# A minibinder against a gammaproteobacterial antibiotic biosynthesis monooxygenase

The target is an antibiotic biosynthesis monooxygenase from Gammaproteobacteria.

Target sequence: MAVHVLLESKIKSGQADQAIAFIQQNLDNVRSFDGCSQVKVLFDEPKQTMLFDEIWNSPDHHQRYIESISKSGVMATLVGFLEAPPTVSYLYPSAL

Starting minibinder: MVLKMIEVEKNYELKTYYIFIYYSLKYLREKGIINYSDEELEELAYRLMKLAEKIKSGDKKAKEEFKKLYNKILKKN

A model of the two together, with the target as the first chain:
């Protein structure tokens, strides 16, 4: 049961380049994680709003990744670039 | 806390939300911006997560409440 995970956040003023560099260092890890089939990172033009557009084989696979980065310290570093916690949406494919 | 976590364990989306919120608050504590105990951080993260749940169901008042609570946390420990 594939799930599309959308994570939207606002990057702290002046930290876009640092956030991008950190994310770049971690993209291979998330893209190779068991059950991950897509990670796209999108920005509005001023790079203030950031969207992770992800596809996972199941919600449980995504949860395992979240737990992994929580333990490793990647989560703590990522949230440090953000004005507030990301919004989280789990969306599922439809017949449309 | 165990009873609250049982509720969260049954909903992966809310659990993910809780974890992001909890780690955001932990980051603020590690930087010395706030000074809450572990138990207080868990309670605040749960309250913010419940507001986020209401926002997703279309409650516009919950959106303002989320912003107010988060800003209050930032101004006071």
């Amino acid at each position: 049961m594939a799930v599309h995970v959308l994570l939207e956040s606002k990057i702290k003023s002046g930290q876009a380049d640092q956030a991008i560099a950190f994310i770049q260092q971690n993209l291979d890890n998330v893209r190779s994680f068991d059950g991950c089939s897509q990670v796209k990172v999108l920005f509005d033009e001023p790079k203030q709003t950031m969207l992770f557009d992800e596809i996972w084989n199941s919600p449980d696979h995504h949860q395992r990744y979240i737990e992994s980065i929580s333990k490793s310290g990647v989560m703590a570093t990522l949230v440090g670039f953000l004005e507030a916690p990301p919004t989280v949406s789990y969306l599922y494919p439809s017949a449309l | 806390m165990v009873l609250k976590m049982i509720e969260v364990e049954k909903n992966y989306e809310l659990k993910t939300y809780y974890i992001f919120i909890y780690y955001s608050l932990k980051y603020l504590r590690e930087k010395g911006i706030i000074n809450y105990s572990d138990e207080e951080l868990e309670e605040l993260a749960y309250r913010l997560m419940k507001l986020a749940e209401k926002i997703k169901s279309g409650d516009k008042k919950a959106k303002e409440e989320f912003k107010k609570l988060y800003n209050k946390i930032l101004k006071k420990n």

All structures and binding effects here are predictions from modelled interfaces, not measurements.

## The binder's first helix

The first candidate, Glu13Ile + Ser24Ala, is predicted to bind far worse than the starting design. On the binder's first helix, Glu13 lies against the target's Ser89 and Tyr90 and hydrogen-bonds to the Tyr90 backbone; isoleucine loses that bond and only grazes Val88. Further along, Ala24 gives up the serine's contact with target Pro85. Either loss could be responsible.

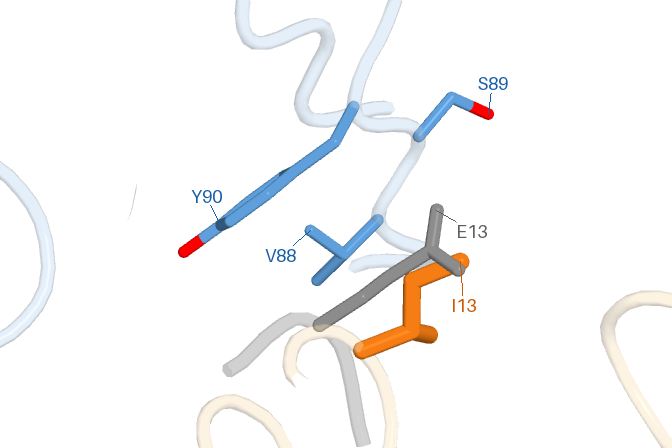
Glu13Ile beside target Val88, Ser89 and Tyr90, with the old side chain gray, the new one orange and target residues blue. Each close-up shows one of several predicted models, with close polar atoms joined by dashes; the description keeps to bonds found in a majority of the models.

Ile19Gln + Phe20Trp leaves predicted binding about the same. Binder Phe20 sits in a hydrophobic patch formed by the target's Leu7, Ile66, Met75, Pro86 and Val88. Tryptophan trades Val88 for Ile69, Leu78 and Val79, while Gln19 keeps the contact with target Ile66 and adds hydrogen bonds to Gln63 and Glu67. The extra contacts bring no net benefit, so the starting design remains the incumbent.

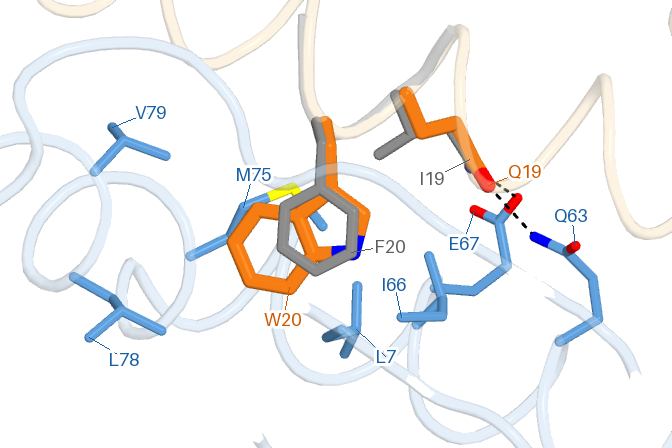
Phe20Trp and Ile19Gln among target Leu7, Gln63, Ile66, Glu67, Met75, Leu78 and Val79.

With Glu13Gln + Phe20Lys, the modelled interaction gets much weaker. The binder has no reliable placement, so new contacts cannot be assigned. Putting a charge where phenylalanine met a hydrophobic patch is a plausible cause, though Glu13 changes too.

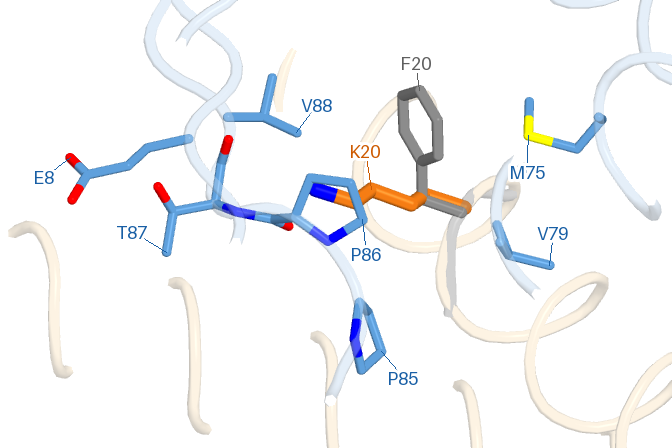
Phe20Lys, with the variant superposed on the earlier pose, near target Met75, Val79, Pro86 and Val88.

Tyr17Trp makes little difference to predicted binding. Both rings lie against Thr87 and Val88 on a target strand, and tryptophan adds a hydrogen bond to the Val88 backbone. Either aromatic seems to suit this site, and the incumbent keeps Tyr17.

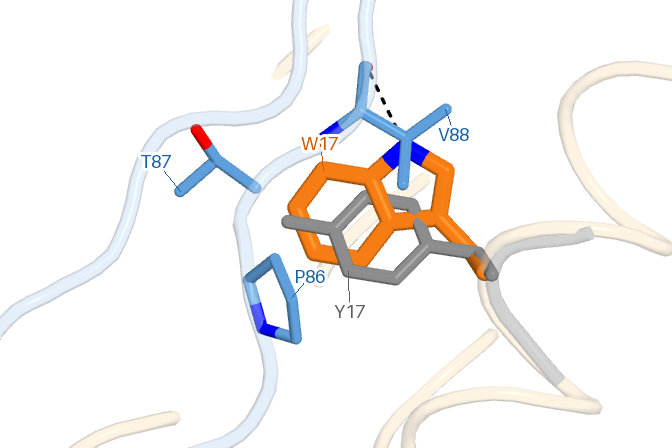
Tyr17Trp alongside target Pro86, Thr87 and Val88.

Phe20Tyr + Leu74Glu is predicted to boost binding and becomes the incumbent. Binder Tyr20 retains the target's Leu7, Ile66, Met75 and Pro86 but loses Val88. On the binder's third helix, Leu74 has no persistent target contact, and its replacement merely brushes Glu83. These contacts do not explain the gain, and neither edit can claim it alone.

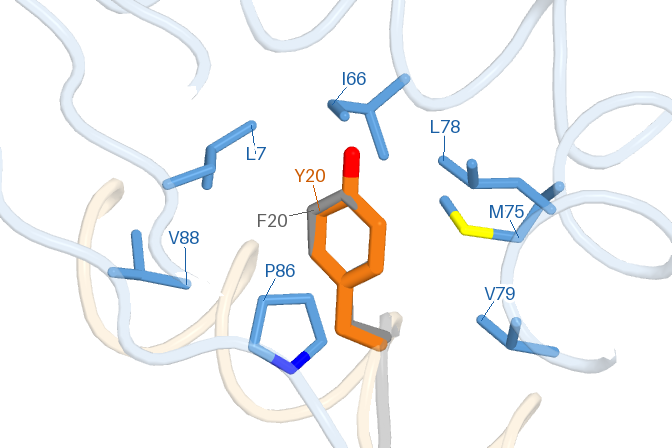
Phe20Tyr amid target Leu7, Ile66, Met75, Pro86 and Val88.

Predicted binding holds steady with Ile19Arg + Glu42Met, and neither edit is kept. Binder Arg19 preserves isoleucine's packing on target Ile66, reaches Met75 and forms a salt bridge with Glu67. Position 42, on the second helix, stays clear of the target. The salt bridge may only repay the cost of stripping water from its charges.

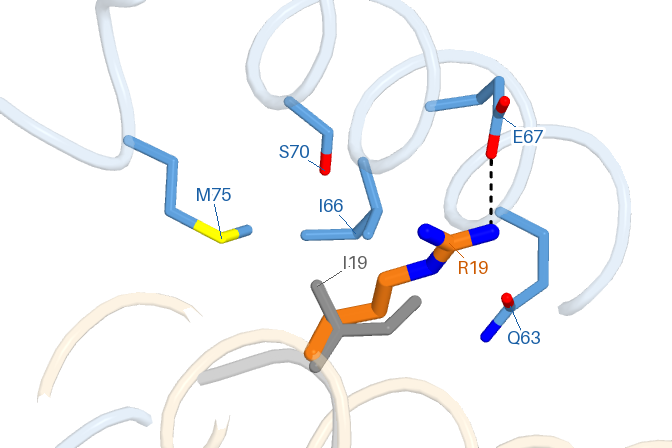
Ile19Arg near target Ile66, Glu67 and Met75.

## The target's Pro85 loop and the neighbouring hydrophobic patch

The modelled interaction gets stronger with Tyr70Trp, which is carried forward. On the binder's third helix, Tyr70 rests on the target's loop residues Ala84 and Pro85. Tryptophan keeps both contacts and adds a hydrogen bond to the Glu83 backbone. Its broad indole ring can cover a proline while offering an NH to a carbonyl, which probably explains the gain.

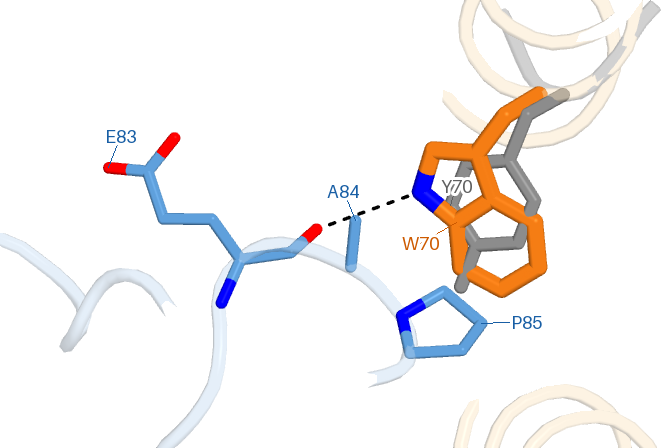
Tyr70Trp against target Glu83, Ala84 and Pro85.

Tyr20Ile is predicted to bind worse. Isoleucine still touches the target's Ile66 and Met75 but misses Leu7 and Pro86, and binder Tyr23 and Ser24 lose packing nearby. Being hydrophobic is apparently not enough here: the patch seems to need the reach of an aromatic ring.

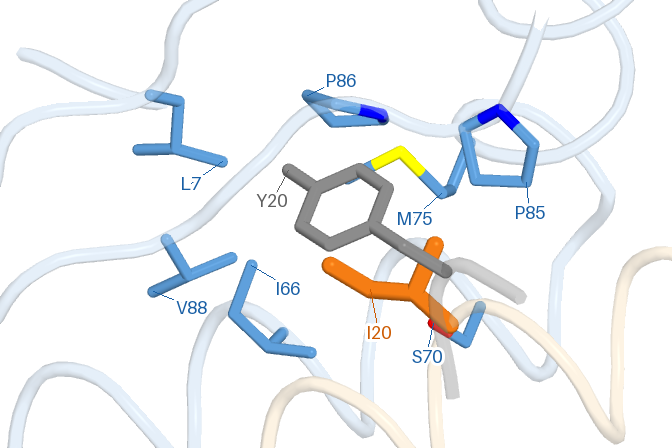
Tyr20Ile with target Leu7, Ile66, Met75 and Pro86.

Lys15Met + Ile21Arg is predicted to diminish binding sharply. On the binder's first helix, Met15 packs against target Gln63, which lysine only skims in the incumbent. Arg21 keeps isoleucine's contact with target Pro85 and hydrogen-bonds to the Pro86 backbone. Binder Tyr23 loses target Ala76, but the local contacts look favorable and offer no clear reason for so large a drop.

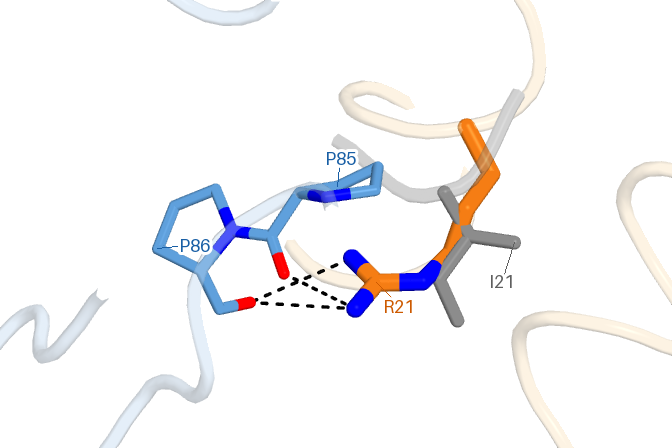
Ile21Arg beside target Pro85 and Pro86.

## The two ends of the binding face

Tyr12Pro + Ile21Ala is predicted to bind better, and both edits enter the incumbent. Binder Pro12 gives up tyrosine's packing and hydrogen bond with target Asp60, keeps Pro59, Gln63 and Tyr90, and gains a backbone hydrogen bond to Gln63. Ala21 still touches target Pro85, which binder Tyr17 now reaches in place of Thr87. Proline may steady the start of the helix, and alanine may allow a closer fit, but their contributions are not separated.

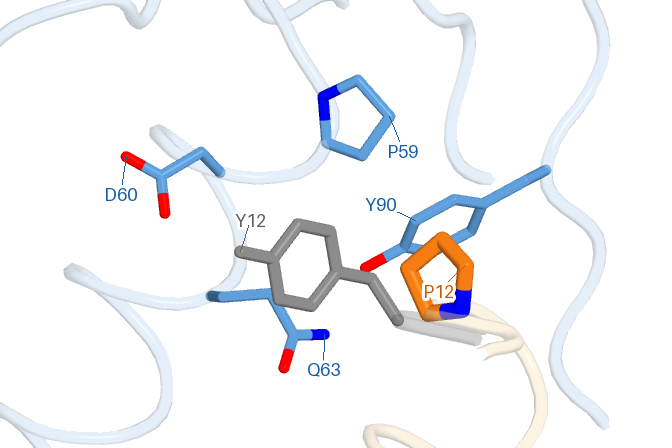
Tyr12Pro near target Pro59, Asp60, Gln63 and Tyr90.

Under Pro12Ala + Glu13Gly, the modelled interaction gets weaker. Binder Ala12 keeps the backbone bond to target Gln63 but no longer packs against it. Gly13 loses glutamate's hydrogen bond to target Tyr90 and most of its contact with that strand. The binder shifts, and its Tyr20 leaves Leu7 and Pro86. Glycine's flexibility may also loosen the helix.

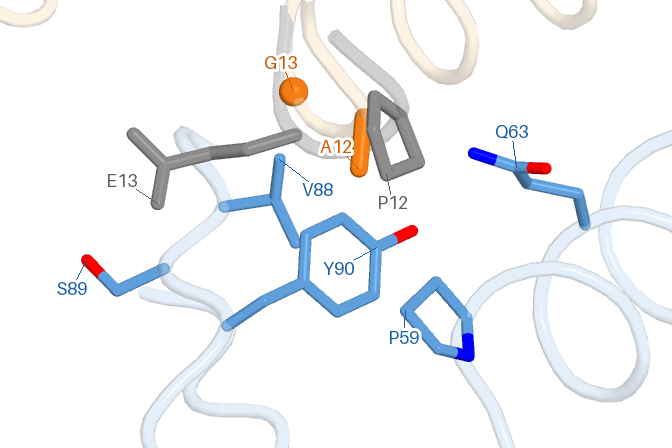
Pro12Ala and Glu13Gly facing target Pro59, Gln63, Val88, Ser89 and Tyr90.

Trp70Leu is predicted to diminish binding. Leucine makes no lasting target contact, forfeiting both the Glu83 backbone bond and the packing on Ala84 and Pro85. The binder moves, and its Tyr20 loses target Leu7 and Ile66. This suggests that the third-helix ring helps hold the first helix in place.

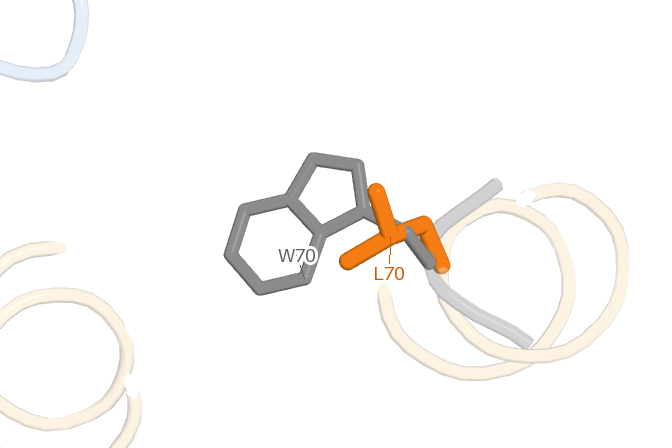
Trp70Leu, with the old binder superposed on the new pose and no target residue close enough to draw.

For Pro12Tyr + Tyr23His, predicted binding is essentially unchanged, and the incumbent stands. Binder Tyr12 regains packing on target Asp60 and retains the backbone bond to Gln63. His23 keeps tyrosine's contacts with target Ser70, Met75 and Val79, loses Ala76, and hydrogen-bonds to Ser70. Proline therefore looks dispensable, at least alongside His23.

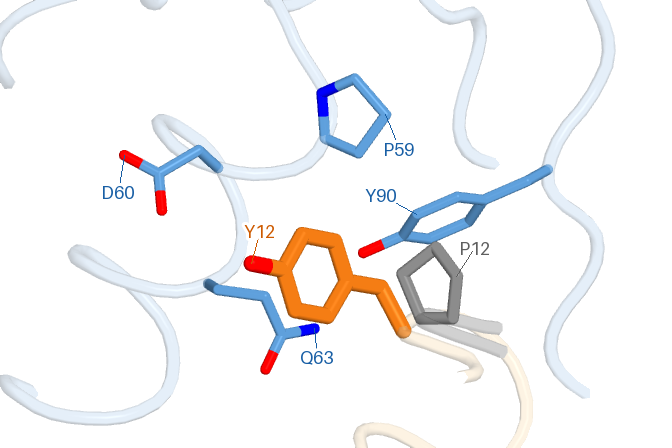
Pro12Tyr with target Pro59, Asp60, Gln63 and Tyr90.

Ala21Ile + Glu53Lys is predicted to bind much worse. The restored isoleucine fails to keep alanine's contact with target Pro85, and binder Tyr17 loses that proline too. Position 53, on the second helix, is off the interface with either charge. Bulk at 21 may hinder the fit, but earlier incumbents accommodate Ile21, so the charge reversal could matter as well.

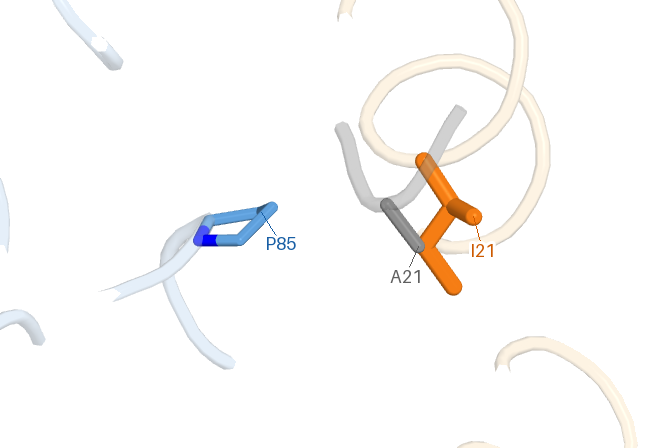
Ala21Ile near target Pro85.

With Pro12Met + Trp70Glu, the modelled interaction gets weaker. Binder Met12 retains the backbone bond to target Gln63 but loses packing there, while Glu70 abandons all of tryptophan's contacts with the target loop. The pose shifts. Since removing that ring alone is unfavorable, it is the likelier cause.

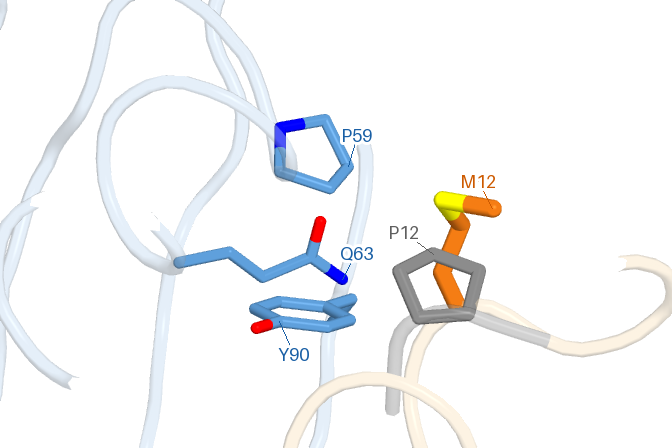
Pro12Met beside target Pro59, Gln63 and Tyr90.

## The flanks of the interface and the binder's N-terminus

Ile19Phe + Ser24Arg is predicted to diminish binding greatly. Binder Phe19 meets the same target residues as isoleucine, Ile66 and Met75. Arg24 keeps serine's contact with Pro85 and hydrogen-bonds to the backbones of target Val79 and Leu82, but brings its positive charge close to the target's Lys12. That repulsion may outweigh the new bonds, though the phenylalanine cannot be ruled out.

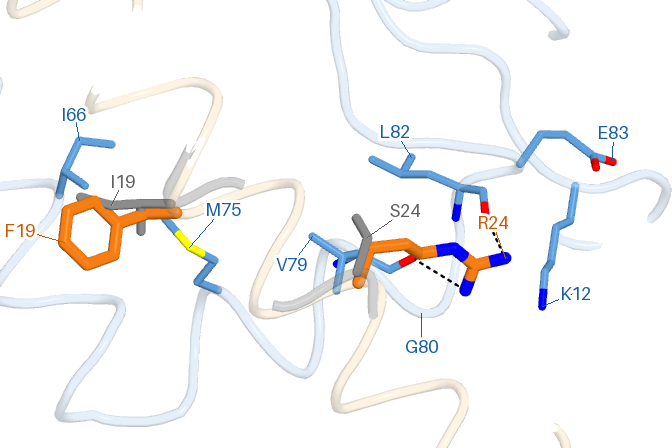
Ser24Arg and Ile19Phe among target Lys12, Ile66, Met75, Val79 and Leu82.

Ala21Arg is predicted to bind far worse. Arginine loses alanine's contact with target Pro85 and finds no stable partner. The binder shifts, taking its Tyr17 off Pro85 and its Tyr20 off Leu7 and Pro86. A long, charged side chain seems ill suited here, which may also account for the earlier Lys15Met + Ile21Arg result.

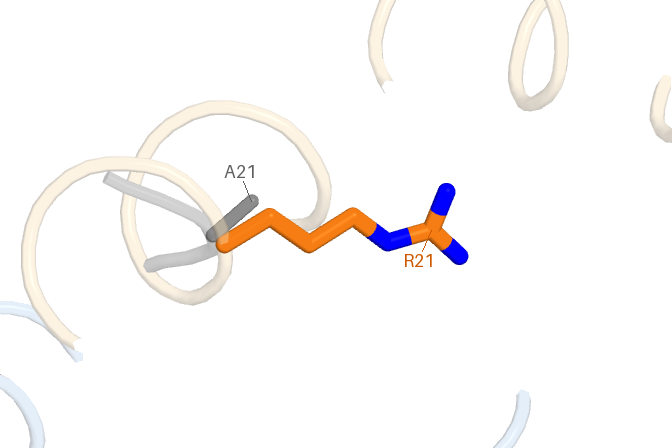
Ala21Arg, with the old binder overlaid on the new pose and no target residue within drawing range.

Met1Ile makes the modelled interaction much weaker. Neither residue, at the binder's N-terminus, has a steady contact with the target. Yet binder Tyr17 loses target Pro85, and Tyr20 loses Leu7 and Ile66. Nothing local explains this, so some other large drops may likewise reflect a sensitive modelled pose as much as side-chain chemistry.

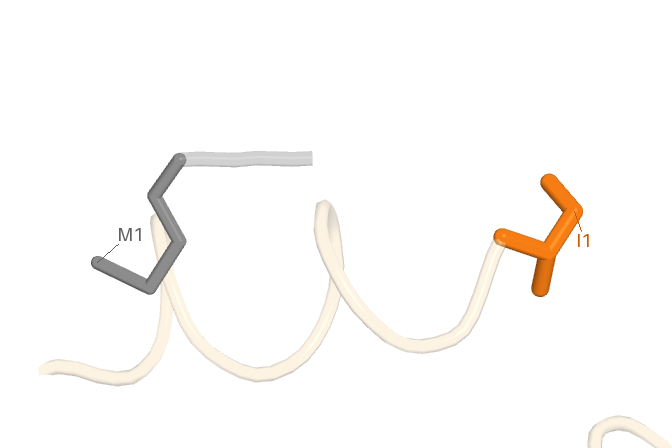
Met1Ile, with the old binder placed on the new pose and no target residue near enough to show.

Thr16Val + Tyr27Trp is predicted to diminish binding substantially. Binder Thr16 hydrogen-bonds to the target's Gln63 and Tyr90 while packing on Ile66 and Val88. Valine has a similar shape but no hydroxyl, and both bonds go. Trp27 leaves tyrosine's place on target Gly80 for Ser72, Gly73 and Ala76, bonding to the Ser72 backbone, and the pose shifts. Either edit could drive the loss.

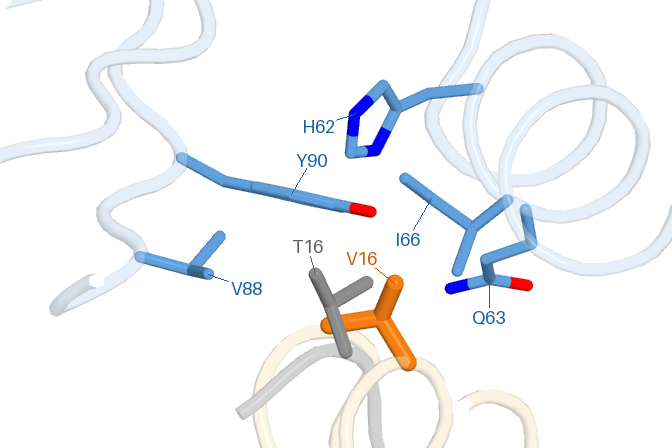
Thr16Val among target His62, Gln63, Ile66, Val88 and Tyr90.

## The complete interface

The best design carries Tyr12Pro + Phe20Tyr + Ile21Ala + Tyr70Trp + Leu74Glu. It is predicted to bind far better than the starting design, with a confidently modelled interface.

Final sequence: MVLKMIEVEKNPELKTYYIYAYYSLKYLREKGIINYSDEELEELAYRLMKLAEKIKSGDKKAKEEFKKLWNKIEKKN

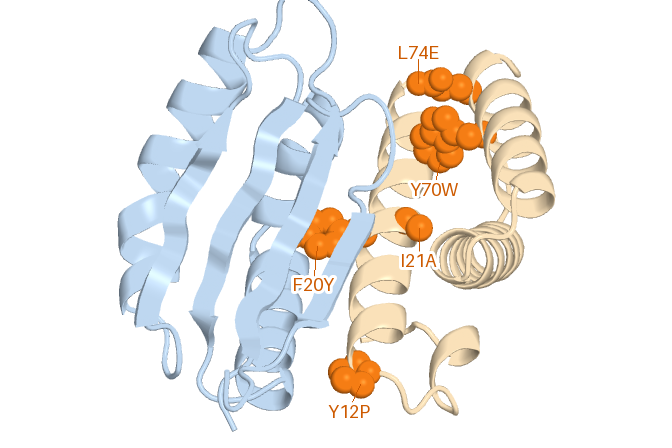
The whole final complex, with the target pale blue, the binder pale orange and side chains that differ from the start as orange spheres.

The predictions favor a helix laid between the target's helical face and its Val88 to Tyr90 strand, with support from another helix at the Pro85 loop. The clearest preferences are for an aromatic at binder position 20, spanning target Leu7, Ile66, Met75 and Pro86, and tryptophan at binder position 70, covering Ala84 and Pro85 and bonding to the Glu83 backbone. Alanine at binder position 21 fits the best pose, beside Pro85.

The favored designs also keep the binder's Glu13 and Thr16, which hydrogen-bond around target Tyr90 and Gln63, along with Ser24 and Tyr27, although these four are only ever edited in pairs with another position. Binder Lys56 bonds to target Val88 and Ser89 but is untested. There appears to be more latitude at binder positions 12 (proline or tyrosine), 17 (tyrosine or tryptophan), 19 (isoleucine, glutamine or arginine) and 23 (tyrosine or histidine).

The predictions argue against losing the ring at binder position 20 or 70, against arginine at 21, and probably against a positive charge at 24, near the target's Lys12. They give little reward for extra polar bonds in themselves, and favor side chains that keep the binder seated on both the hydrophobic patch and the Pro85 loop.